Interviewer: Let's begin with the molecules. The target is arylformamidase, though the chain shown may be only one domain of it.
Target sequence: MKATIEYNSRKIEIDVSKPIDISIAIDVSKQNVNAWYLDDPKIFPEEVDGENISVENGAVVNFNSIHFNPHSHITHTECVGHITEKVHSVNQNLKHYFHLAELITIAPIEVDGDLVIATKQLKMALRNKKRDAVVIRTLPNLTDKKSMKYSNTNPTYLLEETAVFLKEKGIKHLLVDLPSVDKEKDEGKLLAHNAFWNTDGALRMDATITEFIYVPNEVTDGEYLLNLMVAPFENDATPSKPILYKINK
Starting binder, a 64-residue minibinder: MSRFLEKLDEETLDFLVHQLGQMAKYGDEELMRAYIAYLAEFLGSDDEDEVLAFFREVMEERRR

The two are predicted to dock like this:
């Protein structure tokens, strides 16, 4: 099913029947992705008078509750409220869901024992391109990312200057296959988050960071139309299901 | 050297060699082929094997 969208005076054609899903799901029947020293998520039937509400138990419906943290267990989208004292909701701040995106594969470099994403690694891919979103696939790109236990592993992160570059390039939506854009143990500095959201100046209220994506290996670097749809939580972070569409020419 | 050197400065070439080296290290053929296709388009080539051969040559020379 083809759709044509006018985006910044450009006509873009996509096949809406060919979504590229880059989300990681909660699946309690398997090993779930996990970070930030929390227990795994739970999906469990609600209980009435000591009895689980499930069709298997003779109820007319299944009636499960889910216990999870967006930052630890699932692909999630964050707004400035993640790091500000004043409450800000991603459900309120994110008002446009389709974005012209660049998929960029990055082999992290080693700096002082850490693996990092440096500014130079993004400059080549972005050059003079105009994009609202950047999707970063890091190497190695093993399917283990969908189930990894990240706590105490010092995962790859963005240098502060890399986040500054993305902000100055006008990127509003940053998507990474990492548990965070910042170093795991950073003494609360949050250098990349602060730089990307411009917290020392005018806050970038419509800018978002999406973490825990997974981009399959067959997806080629380059230009896509991103659908960045979020769950309607009045919270600073919420589950999301980012979808890429190949742009037909 | 190939005509591709005229399109790449040294910093870009270093970056690409690092990328391809890491892909080769982890044995990810599917990602490598997708990345070579991207590089071929970026370099204005319709011959992915030529692009791969170019980078193999550059990587071999940098070992010296």
């Amino acid at each position: 099913m083809k759709a044509t969208i006018e985006y910044n005076s450009r006509k873009i054609e996509i096949d809406v029947s060919k979504p590229i899903d880059i989300s990681i799901a909660i699946d309690v029947s398997k090993q779930n992705v996990n970070a930030w020293y929390l227990d795994d998520p739970k999906i469990f039937p609600e209980e009435v008078d000591g009895e689980n509400i499930s069709v298997e138990n003779g109820a007319v419906v299944n009636f499960n509750s889910i216990h999870f943290n967006p930052h630890s267990h699932i692909t999630h989208t964050e707004c400035v409220g993640h790091i500000t004292e004043k409450v800000h909701s991603v459900n309120q701040n994110l008002k446009h869901y389709f974005h012209l995106a660049e998929l960029i594969t990055i082999a992290p470099i080693e700096v002082d024992g850490d693996l990092v994403i440096a500014t130079k690694q993004l400059k080549m891919a972005l050059r003079n391109k105009k994009r609202d979103a950047v999707v970063i696939r890091t190497l190695p790109n093993l399917t283990d990312k969908k189930s990894m236990k990240y706590s105490n592993t010092n995962p790859t992160y963005l240098l502060e200057e890399t986040a500054v570059f993305l902000k100055e390039k006008g990127i509003k939506h940053l998507l990474v296959d990492l548990p965070s854009v910042d170093k795991e143990k950073d003494e609360g500095k949050l250098l990349a988050h602060n730089a990307f959201w411009n917290t020392d100046g005018a806050l970038r209220m419509d800018a978002t960071i999406t973490e825990f994506i997974y981009v399959p290996n067959e997806v080629t670097d380059g230009e896509y139309l991103l659908n960045l749809m979020v769950a309607p939580f009045e919270n600073d972070a919420t589950p999301s299901k980012p979808i890429l569409y190949k742009i037909n020419k | 050297m190939s005509r591709f050197l005229e399109k790449l400065d040294e910093e870009t070439l270093d970056f690409l060699v690092h990328q391809l080296g890491q892909m080769a290290k982890y044995g990810d053929e599917e990602l490598m082929r997708a990345y070579i296709a991207y590089l071929a388009e970026f370099l204005g080539s319709d011959d992915e094997d030529e692009v791969l051969a170019f980078f193999r040559e550059v990587m071999e020379e940098r070992r010296r």
What is this target, and where does the binder sit?

Designer: Arylformamidase is an enzyme of tryptophan breakdown. The site combines several surfaces. A helix offers K120, Q121, M124 and A125, and strands offer T105, I106 and R137. Loops supply A107, P108, R127, the stretch L139 to L142, and the stretch N217 to G222. So there are greasy patches, exposed backbone, and charges of both signs.

The binder meets it with its second and third helices and the loop between them. On helix 2, E11 pairs with the target's K120, Q19 hydrogen-bonds to the backbone of T105 and A107, and M23 touches L139. On helix 3, Y35 and Y38 reach D221. Everything here, structures and outcomes alike, comes from a structure prediction model, and no experiment has checked it.

Interviewer: The first variant carries two substitutions on helix 3, E30M and F42Y. How does it do?

Designer: It outperforms the template in silico, so M30 and Y42 are carried forward. E30 sits against the target's N217 and E218, and its negative charge is close to that of E218. M30 keeps both contacts without the charge, which may help. Y42 touches M124 and R127, just as F42 does. The two substitutions arrive together, so neither can claim the gain.

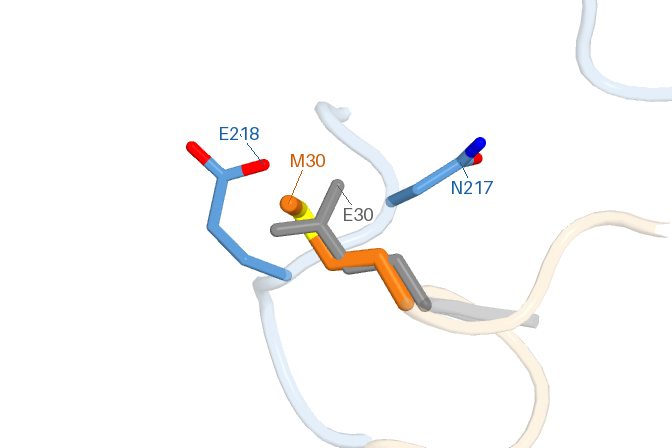
E30M on the binder, beside the target's N217 and E218, with the old side chain in gray, the new one in orange and the target's residues in blue. Dashes in these pictures mark polar contacts in a single prediction; the text counts only contacts that most of the models share.

Interviewer: Next, E11L at the start of helix 2 and D28I in the loop between the helices.

Designer: Predicted affinity falls sharply, and the template stays as it is. In the template, E11 lies against the target's K120 and D28 hydrogen-bonds to N217. For the variant, the model settles on no reliable binding pose, so there are no new contacts to compare. Both substitutions swap an acidic side chain for a greasy one at a polar contact, a plausible reason for the loss. Which one matters more is unknown.

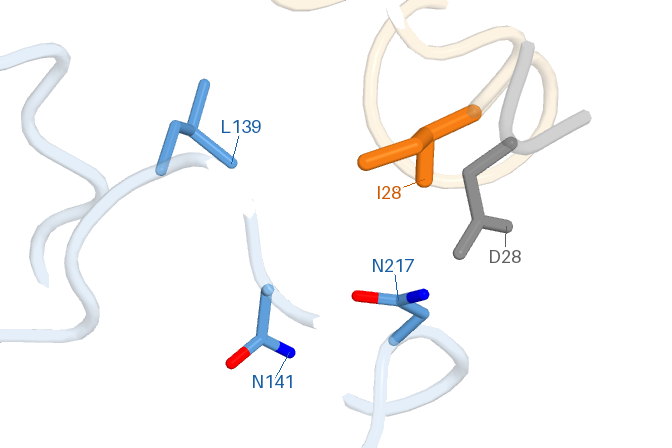
D28I on the binder, near the target's L139, N141 and N217.

Interviewer: What about M23I alone, in the middle of helix 2?

Designer: This one is expected to be a weaker binder, so M23 stays. M23 rests on the target's L139, and I23 does the same. Both side chains are hydrophobic, and the contacts don't explain the drop.

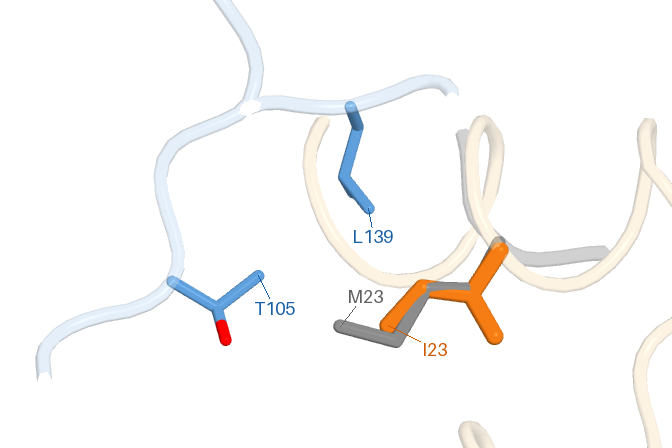
M23I on the binder, facing the target's T105 and L139.

Interviewer: Y38F, on helix 3, removes a single hydroxyl group. Does that matter?

Designer: It underperforms the template in silico, and Y38 is kept. Y38 sits against the target's D221 and G222. F38 keeps the ring but makes only marginal contact with M124, A125 and D221. The likely reason is polarity: tyrosine's hydroxyl suits the neighborhood of an acidic residue better than a bare ring does.

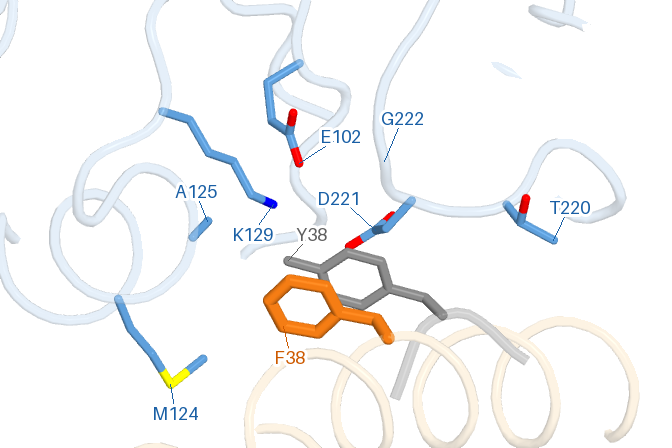
Y38F on the binder, with the target's E102, M124, A125, K129, T220, D221 and G222.

Interviewer: Now four substitutions at once: F15L and Q19E on helix 2, L31V and Y38H on helix 3.

Designer: The variant is predicted to bind far more weakly, and none of the four is kept. In the template, F15 touches the target's I109, K120 and Q121. Q19 hydrogen-bonds to the backbone of T105 and A107 and also to Q121, L31 touches N217, and Y38 covers D221 and G222. The model finds no dependable pose once all four change. The variant disturbs both helices together, so the blame can't be divided.

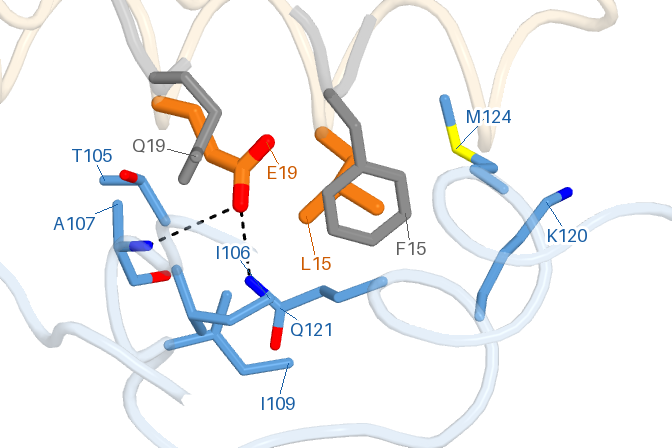
F15L and Q19E on the binder, near the target's T105, I106, A107, I109, K120, Q121 and M124.

Interviewer: M30E restores the starting residue at position 30, and Y38A comes with it. What happens?

Designer: Predicted affinity drops by a wide margin, so M30 and Y38 both remain. M30 touches the target's N217 and E218, while Y38 touches D221 and G222. The variant yields no pose worth trusting. Alanine is too small to replace a tyrosine's contacts, which probably contributes, but the returning charge at position 30 is a second change and its share is unclear.

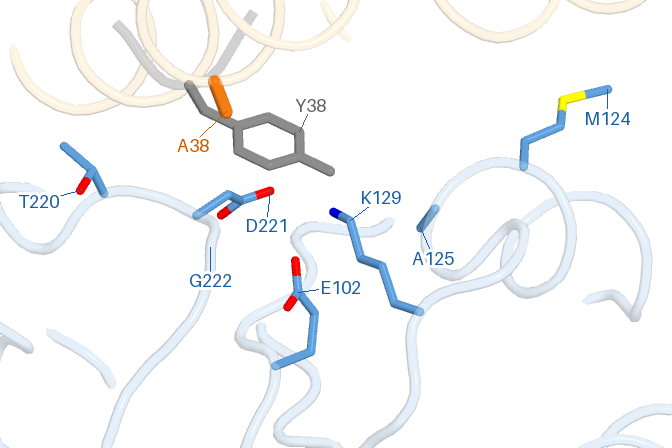
Y38A on the binder, with the target's E102, M124, A125, K129, T220, D221 and G222.

Interviewer: L16K on helix 2 and L31Y on helix 3?

Designer: This pair is expected to make a much weaker binder, and the template is unchanged. L16 lies against the target's M124, and L31 against N217. Again the modelled complex has no well-defined pose. A charged lysine is a poor match for the greasy M124, and that may be part of it. L31Y is also a large increase in size, and nothing here separates the two.

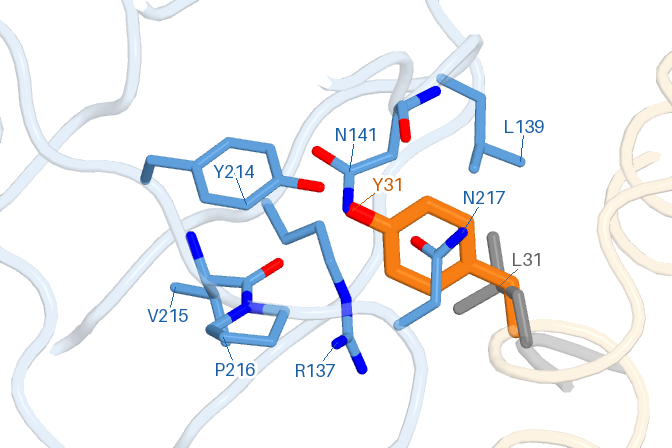
L31Y on the binder, laid onto the earlier design's pose, near the target's R137, L139, N141, Y214, V215, P216 and N217.

Interviewer: Q19N shortens a side chain on helix 2 but keeps its amide. How does that fare?

Designer: Predicted affinity rises, and N19 joins the template. Q19 hydrogen-bonds to the backbone of the target's T105 and A107, touches I106 and A107, and has a further hydrogen bond to Q121. N19 keeps both backbone hydrogen bonds and the I106 contact. It gives up the Q121 bond and meets L139 instead. The shorter amide seems to preserve the essential polar contacts, though they don't show why it should be better than the longer one.

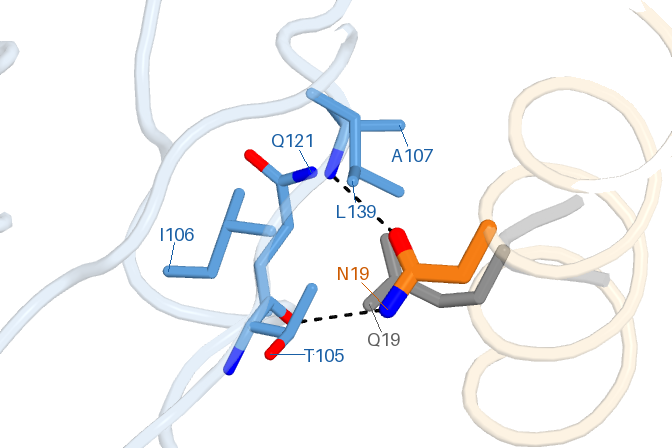
Q19N on the binder, among the target's T105, I106, A107, Q121 and L139.

Interviewer: Close by on the same helix, Q22V trades a polar side chain for a greasy one.

Designer: The variant is predicted to strengthen binding, so V22 is carried forward. Q22 touches the target's A107 and L139. V22 keeps both and adds P140. All three are nonpolar, so a hydrophobic side chain probably fits better here. Elsewhere, F15 gains a contact with I106 and Y38 loses one with G222.

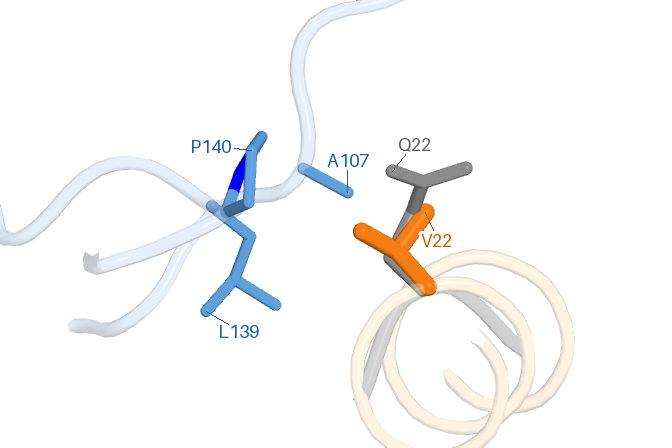
Q22V on the binder, against the target's A107, L139 and P140.

Interviewer: F15I, by itself, on helix 2?

Designer: Predicted affinity is essentially level with the template's, so F15 stays for now. F15 touches the target's I106 and Q121, whereas I15 turns to K120 and M124. Around it, Y35 picks up T105, while N19 loses I106 and Y38 loses M124. Gains and losses seem to offset each other, and the position accepts either hydrophobic side chain.

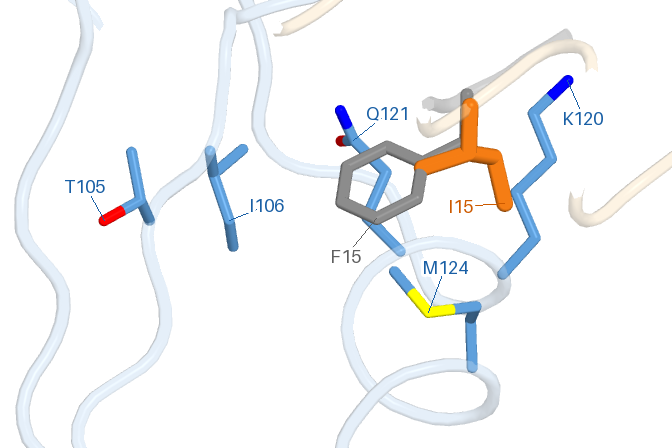
F15I on the binder, near the target's T105, I106, K120, Q121 and M124.

Interviewer: Then Y38R with its neighbor L39Y, on helix 3.

Designer: It underperforms badly in silico, and neither substitution is kept. Y38 touches the target's M124 and D221. R38 keeps D221 and forms a salt bridge with E102, but it loses M124 and lies close to K129, another positive charge. L39 has only a marginal contact with M124, and Y39 has no steady one. On helix 2, E11 loses K120, L16 loses M124 and N19 loses I106. The new salt bridge evidently doesn't compensate, though this variant can't say which substitution does the damage.

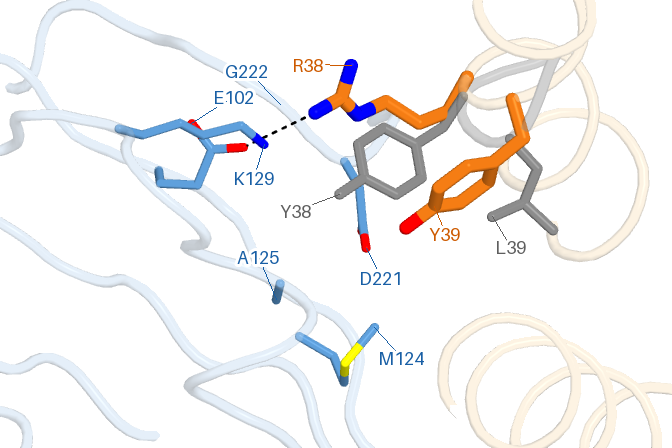
Y38R and L39Y on the binder, with the target's E102, M124, A125, K129, D221 and G222.

Interviewer: N19S on helix 2, together with L31I on helix 3?

Designer: Much lower predicted affinity, and the template keeps N19 and L31. N19 hydrogen-bonds to the backbone of the target's T105 and A107 and touches I106 and L139. S19 has none of that, only a hydrogen bond to Q121. I31 still touches N217 and adds R137, so the visible loss is at position 19. That points to serine being too short, but the pair isn't separated.

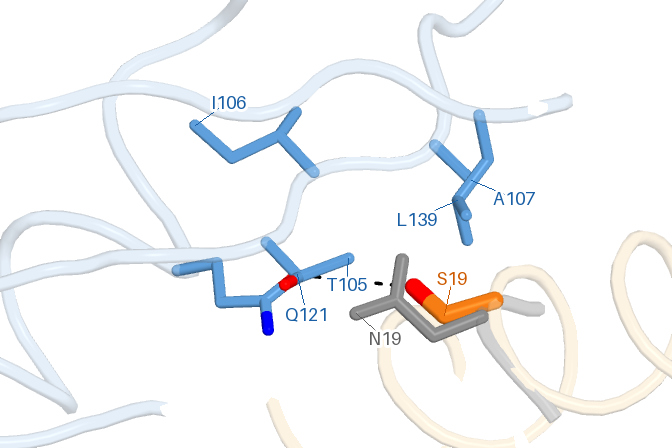
N19S on the binder, among the target's T105, I106, A107, Q121 and L139.

Interviewer: Y35M, alone on helix 3?

Designer: This variant is expected to be a far weaker binder, so Y35 remains. Y35 touches the target's D221, but M35 touches T105 instead. Methionine lacks a hydroxyl to offer near the acidic D221, a likely reason for the fall. N19 gains contacts with A107 and Q121 and F15 gains K120, yet these don't rescue it. Y38 also loses M124.

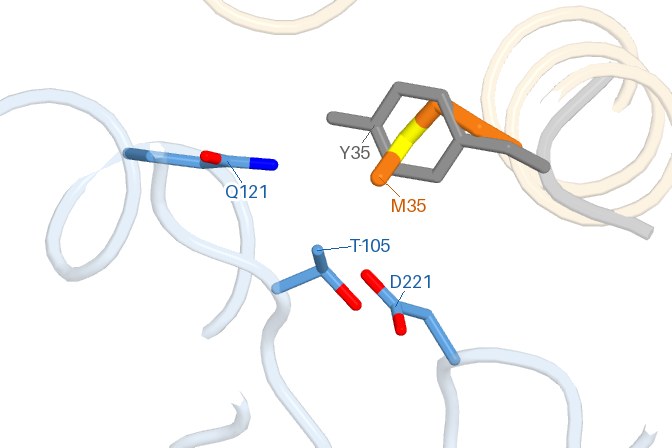
Y35M on the binder, near the target's T105, Q121 and D221.

Interviewer: Back to position 19, with N19I on its own.

Designer: Predicted affinity is far lower, and N19 stays. The hydrogen bonds to the backbone of the target's T105 and A107 vanish, as do the contacts with I106 and L139. I19 merely touches A107. An isoleucine side chain can't hydrogen-bond, which probably accounts for much of the loss. V22 also loses A107 and P140. A new salt bridge from E11 to K120 isn't enough to make up for it.

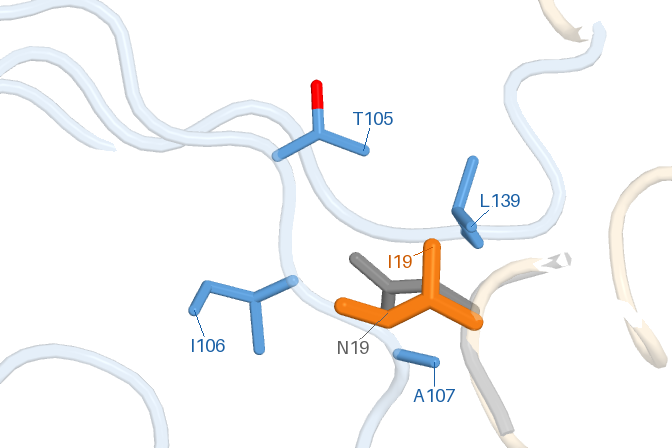
N19I on the binder, among the target's T105, I106, A107 and L139.

Interviewer: And Y38R without the change at position 39?

Designer: It is predicted to weaken binding greatly, so Y38 holds its place. Here R38 loses both M124 and D221 of the target and sits near the like charge of K129. E11 loses K120, while M30 gains N217. Arginine alone is therefore enough for a large predicted loss, with or without L39Y.

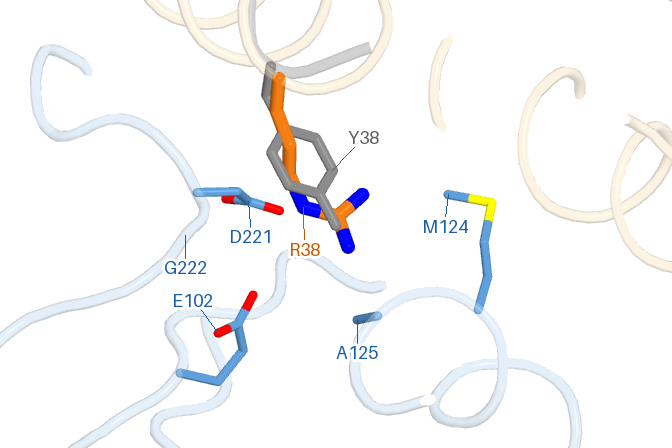
Y38R on the binder, with the target's E102, M124, A125, D221 and G222.

Interviewer: Four substitutions together now: F15I on helix 2, D28Q in the loop, and M30E and E41D on helix 3.

Designer: The variant outperforms the template in silico, and all four are carried forward. I15 again swaps the target's I106 and Q121 for K120 and M124. D28 contacts N217, while Q28 moves to P140 and N141 and hydrogen-bonds to the backbone of N141. E30 touches E218 despite the like charge. D41 loses E41's salt bridge with K249. L31 gains R137 and Y35 gains T105. F15I alone is neutral in an earlier template, so the gain probably depends on the other changes, and Q28's new contacts are a reasonable but unproven candidate.

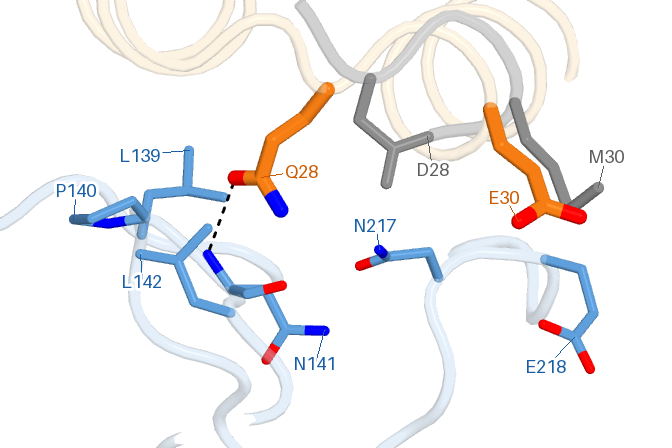
D28Q and M30E on the binder, near the target's L139, P140, N141, L142, N217 and E218.

Interviewer: Finally, M23I returns on helix 2, paired with A34E on helix 3.

Designer: Predicted affinity is about the same, so the template doesn't change. I23 still touches the target's L139. A34 touches T220, while E34 hydrogen-bonds to T220 and lies against E218, an acidic neighbor. Q28 loses P140 and L31 loses R137. With two substitutions, a cost at one could be hiding a benefit at the other.

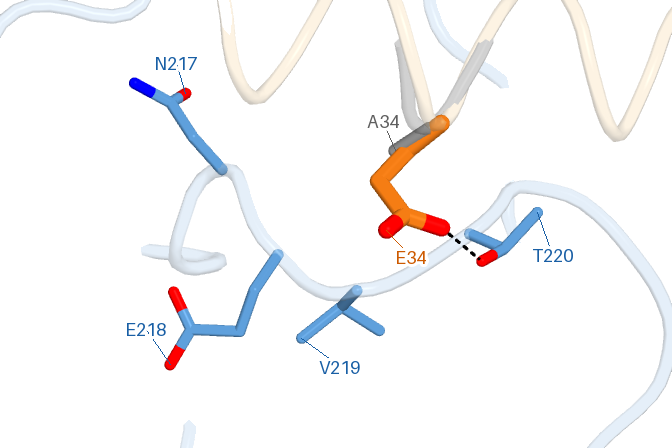
A34E on the binder, beside the target's N217, E218, V219 and T220.

Interviewer: So which design ends up best?
Final sequence: MSRFLEKLDEETLDILVHNLGVMAKYGQEELMRAYIAYLADYLGSDDEDEVLAFFREVMEERRR

Designer: The best is the variant that brings in I15, Q28, E30 and D41 on top of N19, V22 and Y42. Its predicted affinity is far higher than the starting design's, and its modelled interface is confident. Position 30 is back to its original glutamate.

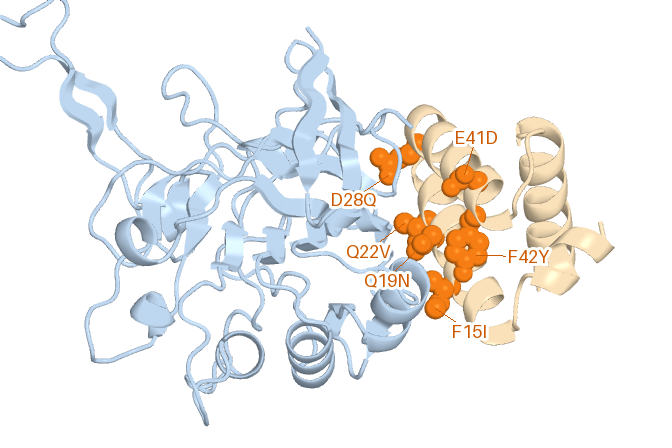
The whole final complex, with the target in pale blue, the binder in pale orange, and the side chains that differ from the start as orange spheres.

Interviewer: What does this target want from a binder?

Designer: The predictions favor a short amide at position 19, hydrogen-bonding to the backbone of the target's T105 and A107. Glutamine works there too, but isoleucine fails alone, and serine and glutamate appear only in failing combinations.

They favor tyrosine at 35 and 38, near D221. At 38, phenylalanine is worse and arginine far worse, while alanine and histidine fail in company. Position 22 prefers valine to glutamine against A107, L139 and P140.

Position 15 accepts phenylalanine or isoleucine. Methionine is the safer choice at 23, since isoleucine is worse alone and level only beside A34E. L16 and L31 are best left alone, though every change there is tested in combination. The same caution applies to E11 by K120.

In the loop, glutamine at 28 looks promising and isoleucine doesn't, but neither is isolated. Position 30 stays open, because glutamate and methionine each appear in improved designs. Above all, the predictions advise against losing the polar contacts at 19, 35 and 38, or putting a positive charge at 38, near K129.